This site on the hemerythrin HHE cation binding domain protein from Rhodocyclales poses a mixed chemical problem. Its mostly helical surface carries arginines, histidines and a glutamate alongside a leucine, an isoleucine and a short glycine-rich loop, so a binder has to accommodate charged groups, hydrocarbon and exposed backbone close together.

Target sequence: MKRHPHLVRLSREHHAALRLGRHLLAGGAAAELRAEHVALVTHFAEEERELAPLLETGGHGALAARLRAEHAHLRSLFATAADGVREAAAGQALIDHVRFEERELFPAIETLFEEVLP

The starting binder was a 124-residue nanobody: QVQLQESGGGLVQPGGSLRLSCAASGFTLSEYDMSWVRQAPGEGREWVSDIFPKSDYAFYADSVKGRFTIARDNVKNTLYLLMDSLKSDDTAVYYCARDDEFGDPFDFNDYEHWGQGTQVTVSS

Modelled complex:
């Protein structure tokens, strides 16, 4: 694995989020979602606090905007999925979002880390 | 020396039942998320079922929901898949796998600990 050390914990949290996404797609995961809710919103807040400013300063404002927008969308979807309503939609959105972060957002952050250190 | 060994596969008629076993050694089974995954001839691997650590909470793929049951015997350190109402589409090699809370759970190349698999064949 080649994930930058500052992103390793967030990537491990993404593993748990993807498992939850699989279970939401299957249905019956409302209790799991409720149990994971604090960890998920803490994860979102950390990314918005620590990563979004780096992206904005580094010329990747569109990625930062997408991060914030997808987090807001997920918070809305989780509100109904926590009651067992439209779990599959929340699960798909969660999976897509984690994939965006791992495949597009995190590589951009890692490139910025390299550019800051000449 | 983490090891997983599946058994209990075989030839069965449509509508029949089988119980698969996955004997675990080198770790305490109930401390990990565990999965059943299957692979039909010429196809990729397909997630079948998950069971949570320390609980009986379980999830199933739509294709097997209502017909398969995942279970755990903590005394024997053994995971089970109880398969009822088997169909020809269930023909596959069945593997148990340990989730190490690492990588992408949808990418089966990220799982480090697998059994060797047990063949289930459903035919008339």
């Amino acid at each position: 694995m080649k994930r930058h050390p500052h992103l390793v914990r967030l990537s491990r949290e993404h593993h748990a989020a993807l498992r939850l996404g699989r279970h939401l797609l299957a249905g019956g995961a409302a209790a799991e979602l409720r149990a994971e809710h604090v960890a998920l919103v803490t994860h979102f807040a950390e990314e918005e606090r620590e990563l979004a400013p780096l992206l904005e300063t580094g010329g990747h404002g569109a990625l930062a905007a997408r991060l914030r927008a997808e987090h807001a969308h997920l918070r809305s979807l989780f509100a109904t999925a926590a009651d067992g309503v439209r779990e599959a939609a929340a699960g798909q959105a969660l999976i897509d979002h984690v994939r965006f972060e791992e495949r597009e957002l995190f590589p951009a952050i890692e490139t910025l880390f390299e550019e800051v250190l000449p | 020396q983490v090891q997983l060994q599946e058994s209990g596969g075989g030839l069965v008629q449509p509508g029949g039942s089988l119980r698969l076993s996955c004997a675990a050694s080198g770790f305490t089974l109930s401390e990990y998320d565990m999965s059943w995954v299957r692979q039909a001839p010429g196809e990729g691997r397909e997630w079948v079922s998950d069971i949570f650590p320390k609980s009986d909470y379980a999830f199933y793929a739509d294709s097997v929901k209502g017909r398969f049951t995942i279970a755990r015997d903590n005394v024997k350190n053994t995971l089970y898949l109880l398969m009822d109402s088997l169909k020809s589409d269930d023909t596959a090699v069945y593997y148990c796998a340990r989730d190490d809370e690492f990588g992408d759970p949808f990418d089966f190349n990220d799982y480090e600990h697998w059994g060797q698999g047990t063949q289930v064949t459903v035919s008339s």

Every structure and effect described here came from a computational prediction of the interface, with nothing measured. Numbering runs sequentially along each chain and follows no antibody scheme.

## Trial 1: Lys54

Tyrosine in place of the binder's Lys54, in CDR2, raised predicted affinity relative to the start. Neither side chain had a consistent partner on the target. Elsewhere, binder Trp47 came away from target Ala26, and binder Asp50 lost its salt bridge to target Arg19, so the contacts did not explain the gain. This variant became the working design.

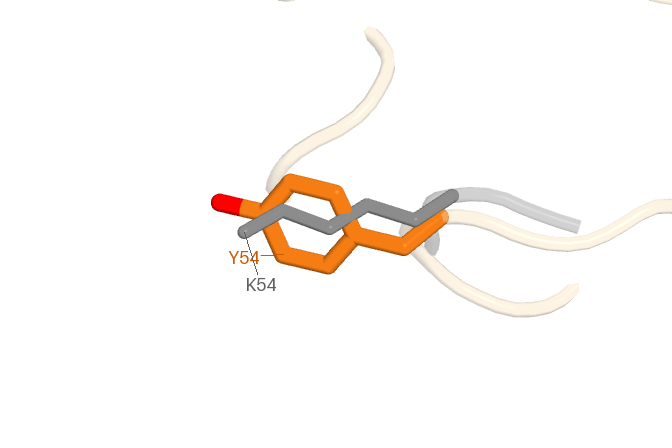
Tyrosine (orange) in place of Lys54 (gray), with no target residue (blue in the close-ups) near enough to draw. Each close-up shows one of several predicted models, with close polar atoms joined by dashes; the text follows the consensus of the predictions, so the two can differ.

## Trial 2: Phe106

Glutamine in place of Phe106, in CDR3, made the nanobody a far weaker binder in the prediction. The phenyl ring had rested against target Leu18, Arg22 and Ile95, whereas the variant could not be placed reliably. A polar amide was probably a poor match for two aliphatic side chains and an arginine's hydrocarbon stem.

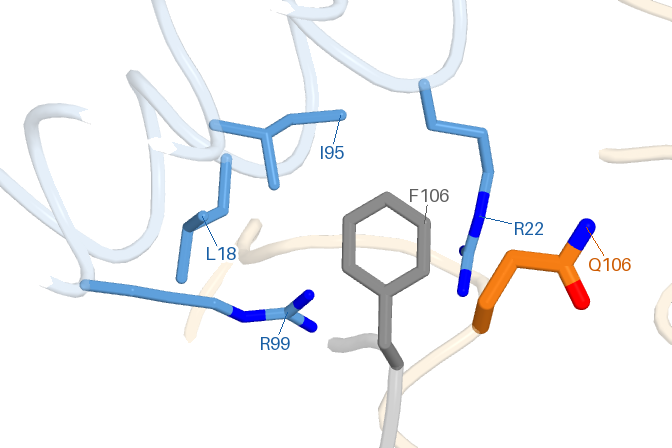
Glutamine in place of Phe106, overlaid on the earlier pose with target Leu18, Arg22, Ile95 and Arg99.

## Trial 3: Phe52

With the working design as the baseline, tyrosine in place of Phe52 in CDR2 kept predicted affinity about level. Phenylalanine had touched target His23 and Glu32. Tyrosine traded His23 for Arg19 and added a hydrogen bond to Glu32, while binder Phe59 exchanged target Gly28 for Glu32. Gains and losses may have cancelled, and phenylalanine stayed.

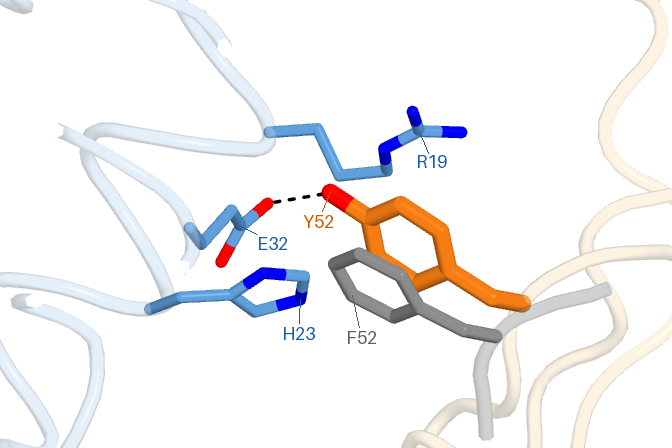
Tyrosine in place of Phe52, beside target Arg19, His23 and Glu32.

## Trial 4: Glu101

The swap here was aspartate in place of Glu101 in CDR3, and computed affinity fell sharply. Glutamate had only grazed target Arg12, His15 and Arg19, yet removing one methylene left no dependable binding mode. Reach toward those basic residues may have mattered, though such faint contacts hardly accounted for the size of the loss.

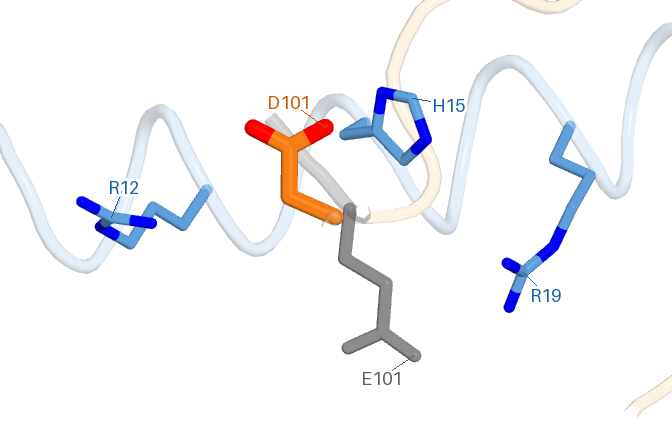
Aspartate in place of Glu101, overlaid on the earlier pose with target Arg12, His15 and Arg19.

## Trial 5: Asp50

Glutamate in place of Asp50 in CDR2 made predicted binding much worse. Aspartate had sat against target His23 and hydrogen-bonded to it, but with glutamate the complex became uncertain. Since the charge was unchanged, the longer side chain plausibly overshot its partner or crowded its neighbors.

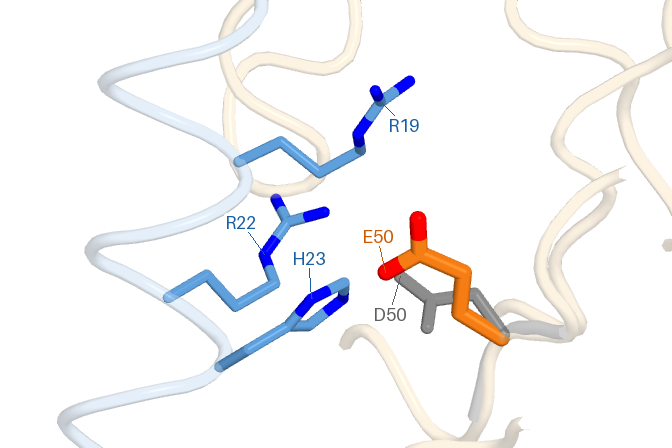
Glutamate in place of Asp50, overlaid on the earlier pose with target Arg19, Arg22 and His23.

## Trial 6: Asp104

Against the working design, glutamate in place of Asp104 in CDR3 greatly lowered expected affinity. Aspartate had formed a salt bridge with target Arg99, and the variant gave no trustworthy arrangement. Salt bridges depend on geometry as well as charge, and this one apparently suited the shorter acid.

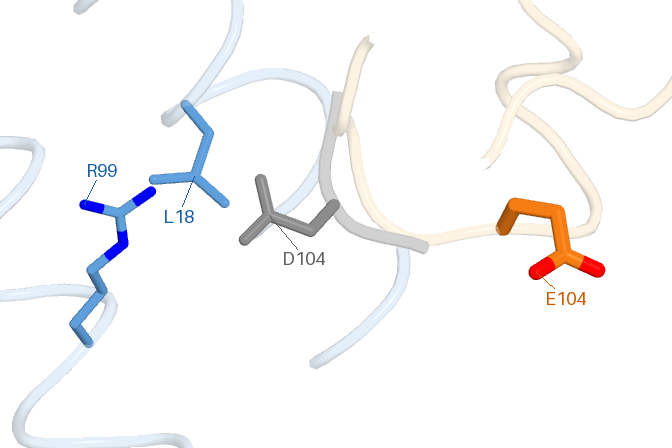
Glutamate in place of Asp104, overlaid on the earlier pose with target Leu18 and Arg99.

## Trial 7: Phe106

With isoleucine in place of the binder's Phe106, predicted affinity dropped steeply. The ring's packing against target Leu18, Arg22 and Ile95 gave way to an unresolved binding mode. Hydrophobicity alone seemed insufficient, perhaps because isoleucine branches next to the backbone and carries its bulk too far from the patch.

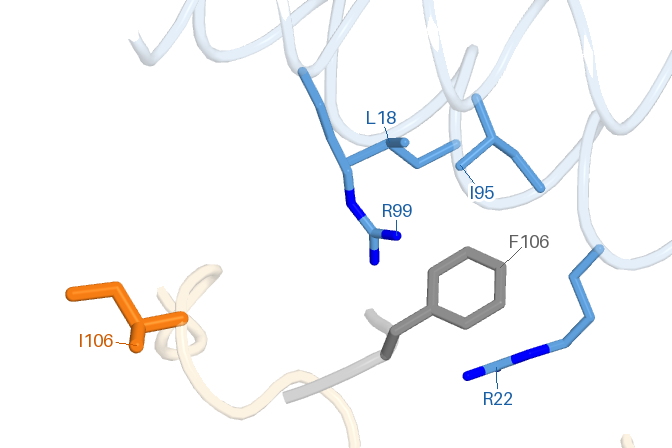
Isoleucine in place of Phe106, overlaid on the earlier pose with target Leu18, Arg22, Ile95 and Arg99.

## Trial 8: Asp99

Proline in place of the binder's Asp99, in CDR3, made modelled binding far weaker. Aspartate had leaned on target His15 and hydrogen-bonded to it, while the variant found no convincing position. Proline's side chain cannot make that bond, and its ring may also have distorted the loop.

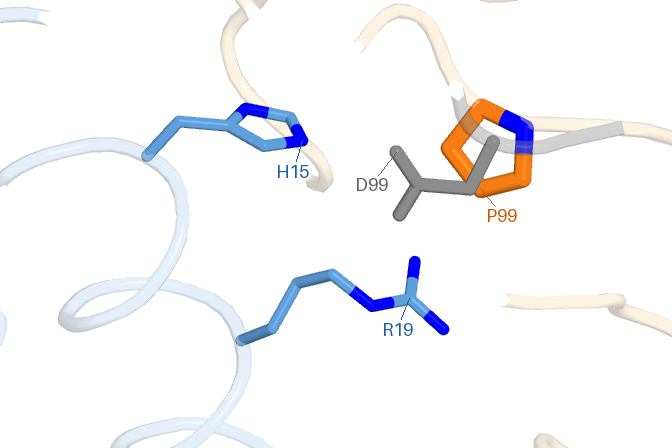
Proline in place of Asp99, beside target His15 and Arg19.

## Trial 9: Glu101

Compared with the working design, leucine in place of the binder's Glu101 lowered predicted affinity. Where glutamate had brushed target Arg12, His15 and Arg19, leucine made no lasting contact, and the nanobody sat differently. Together with the aspartate result, this suggested that both charge and length mattered here.

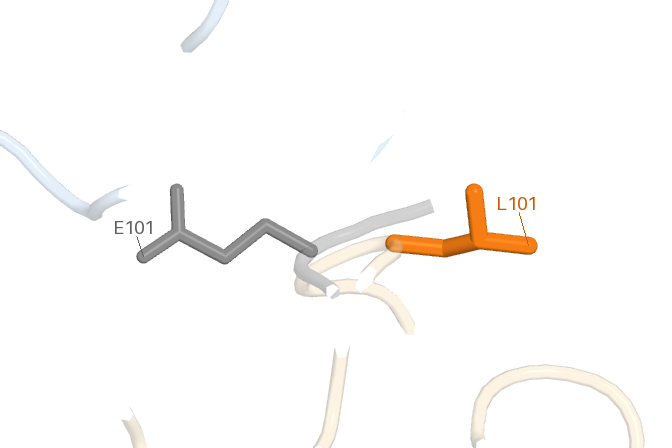
Leucine in place of Glu101, with the old binder overlaid on the new pose and no target residue near enough to draw.

## Trial 10: Phe106

Next came leucine in place of the binder's Phe106, and predicted affinity rose. Leucine kept the ring's target partners, Leu18, Arg22 and Ile95, and binder Trp47 regained contact with target Ala26. Smaller than phenylalanine and branched farther out than isoleucine, it may have covered the patch while letting the surfaces settle together. Leu106 joined Tyr54 in the working design.

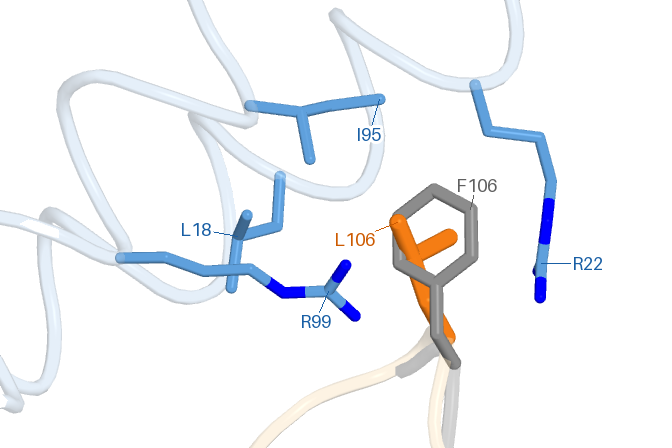
Leucine in place of Phe106, beside target Leu18, Arg22, Ile95 and Arg99.

## Trial 11: Asp33

Tryptophan in place of Asp33 in CDR1 was predicted to make the nanobody bind far worse. Aspartate had lain against target Arg19 and formed a salt bridge with it, and no credible complex emerged with tryptophan. The swap removed that charge pair and introduced an indole that was possibly too large for the space.

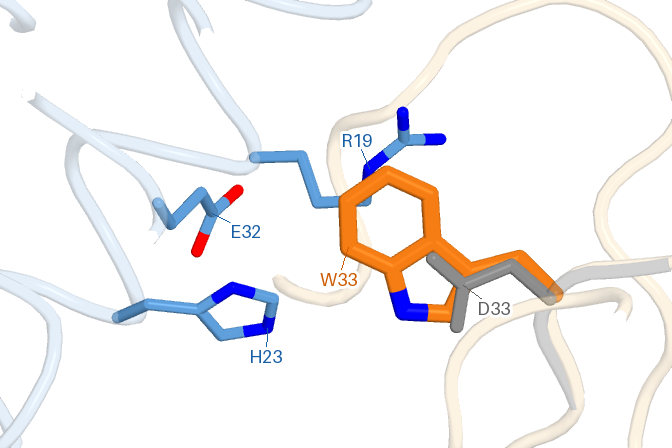
Tryptophan in place of Asp33, overlaid on the earlier pose with target Arg19, His23 and Glu32.

## Trial 12: Phe59

Relative to the working design, glutamine in place of Phe59 in CDR2 cut computed affinity severely. The ring had covered target His23 and the loop residues Gly28 and Ala29, and without it the binder's placement was doubtful. A flat, rigid face probably suited those small residues better than a flexible amide did.

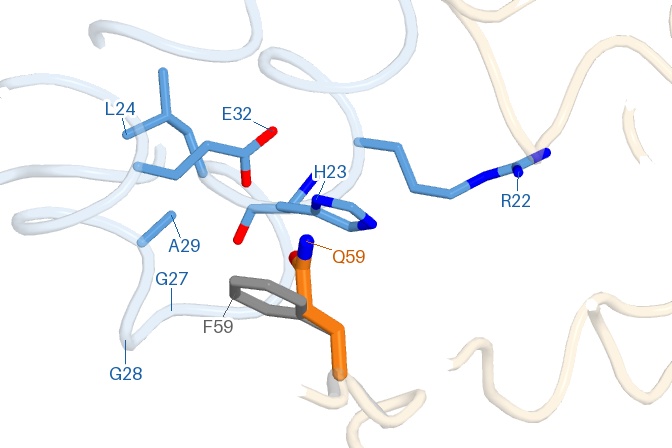
Glutamine in place of Phe59, overlaid on the earlier pose with target residues including His23, Gly28 and Ala29.

## Trial 13: Phe102

With tyrosine in place of Phe102 in CDR3, predicted affinity neither rose nor fell appreciably. Both residues hydrogen-bonded to target His15 through their backbone, which presumably left the added hydroxyl little to do. The swap was not kept.

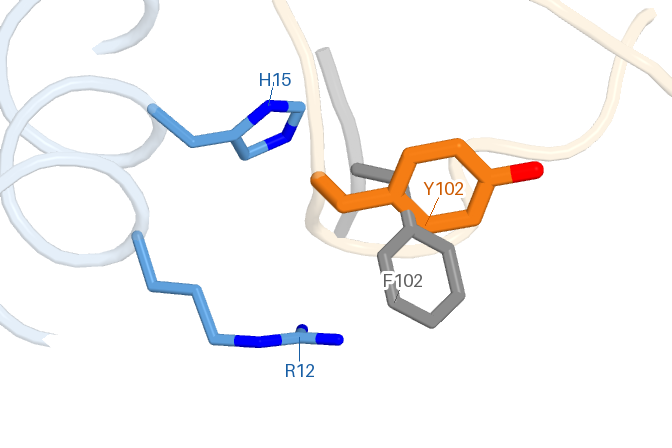
Tyrosine in place of Phe102, beside target Arg12 and His15.

## Trial 14: Asp33

Phenylalanine in place of the binder's Asp33 improved modelled binding. The ring kept contact with target Arg19, and although the salt bridge from position 33 disappeared, binder Glu101 formed one with that same arginine. Arg19 thus had both an aromatic neighbor and a countercharge, and a single ring probably fitted where tryptophan's two had not. Phe33 entered the working design.

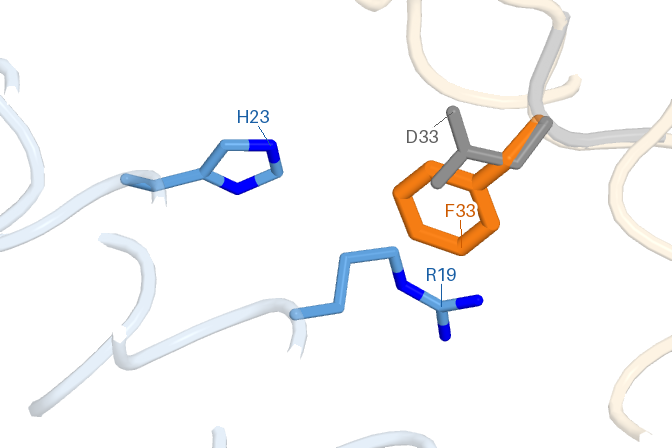
Phenylalanine in place of Asp33, beside target Arg19 and His23.

## Trial 15: Phe102

Against this updated baseline, threonine in place of the binder's Phe102 left expected affinity essentially unchanged. The backbone hydrogen bond to target His15 survived the loss of the ring, again suggesting that the main chain did the work here. Phenylalanine was retained.

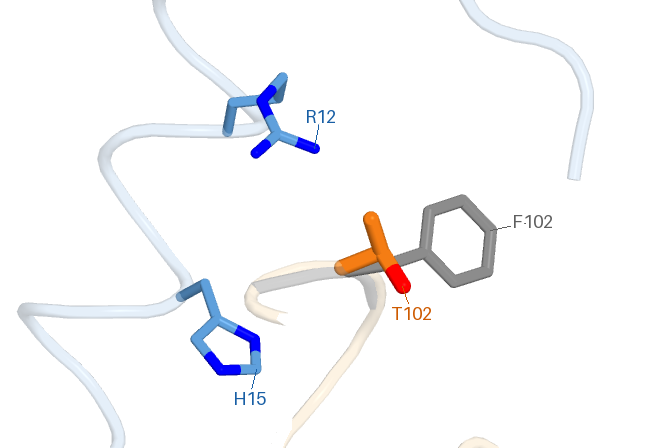
Threonine in place of Phe102, beside target Arg12 and His15.

## Trial 16: Leu106

The swap was tyrosine in place of the binder's Leu106, and predicted affinity fell a long way. The nanobody shifted, and tyrosine touched only target Arg22, losing Leu18 and Ile95. Since phenylalanine had been accommodated earlier, the hydroxyl's extra length and polarity were the likely trouble.

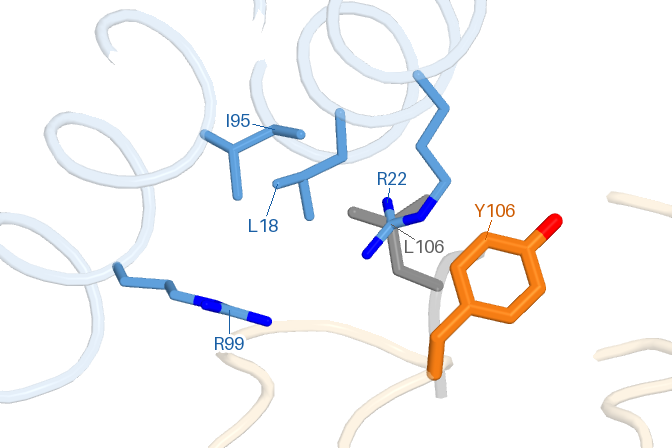
Tyrosine in place of Leu106, with target Leu18, Arg22, Ile95 and Arg99.

## Trial 17: Gly103

Threonine in place of Gly103 in CDR3 made computed binding worse. The backbone hydrogen bond to target His15 remained, but binder Glu101 lost its salt bridge to target Arg19. Glycine allows backbone angles that threonine resists, so the swap may have reshaped the loop enough to move that acid.

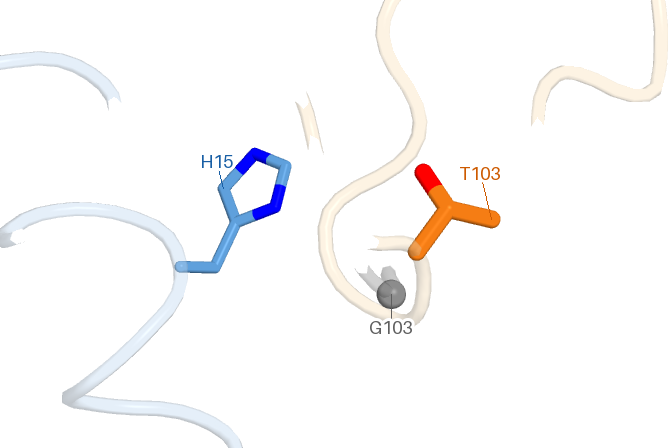
Threonine in place of Gly103, beside target His15.

## What this target wants

The best design carried tyrosine in place of Lys54, leucine in place of Phe106 and phenylalanine in place of Asp33. It was predicted to bind far better than the start, and its interface was modelled with confidence.

Final sequence: QVQLQESGGGLVQPGGSLRLSCAASGFTLSEYFMSWVRQAPGEGREWVSDIFPYSDYAFYADSVKGRFTIARDNVKNTLYLLMDSLKSDDTAVYYCARDDEFGDPLDFNDYEHWGQGTQVTVSS

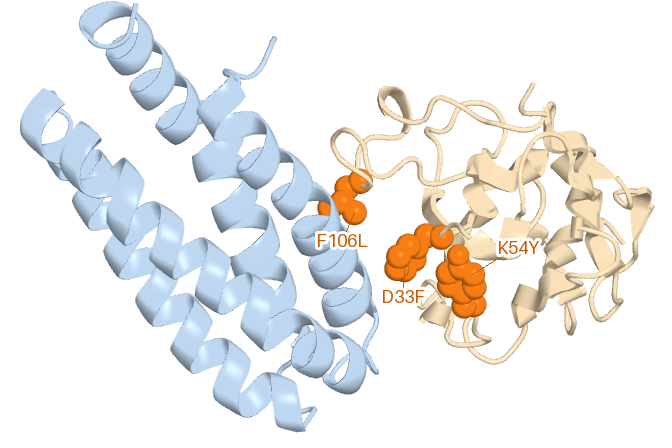
The whole final complex, with the target pale blue, the binder pale orange and side chains that differ from the start as orange spheres.

The predictions favored acids of particular lengths facing the target's arginines and histidines. In the final model, binder Asp50 engaged target Arg22 and His23, binder Asp99 engaged target His15 and Arg19, and binder Glu101 and Asp104 paired with target Arg19 and Arg99, respectively. Exchanging aspartate and glutamate at binder positions 50, 101 or 104 was very costly, as was proline at 99.

They also favored nonpolar side chains of specific shapes: leucine at 106 against target Leu18, Arg22 and Ile95, phenylalanine at 33 against target Arg19, and phenylalanine at 59 over target His23 and the adjoining loop. The choices to avoid were glutamine, isoleucine or tyrosine at 106, tryptophan at 33 and glutamine at 59.

Within CDR3, the backbone at 102 and 103 held target His15, while the unvaried Pro105 lay across target His15, Leu18 and Arg19. The models preferred glycine to threonine at 103 and glutamate to leucine at 101, but accepted every side chain tried at 102. In CDR2, they allowed phenylalanine or tyrosine at 52 and favored tyrosine over lysine at 54, for no reason evident from the contacts.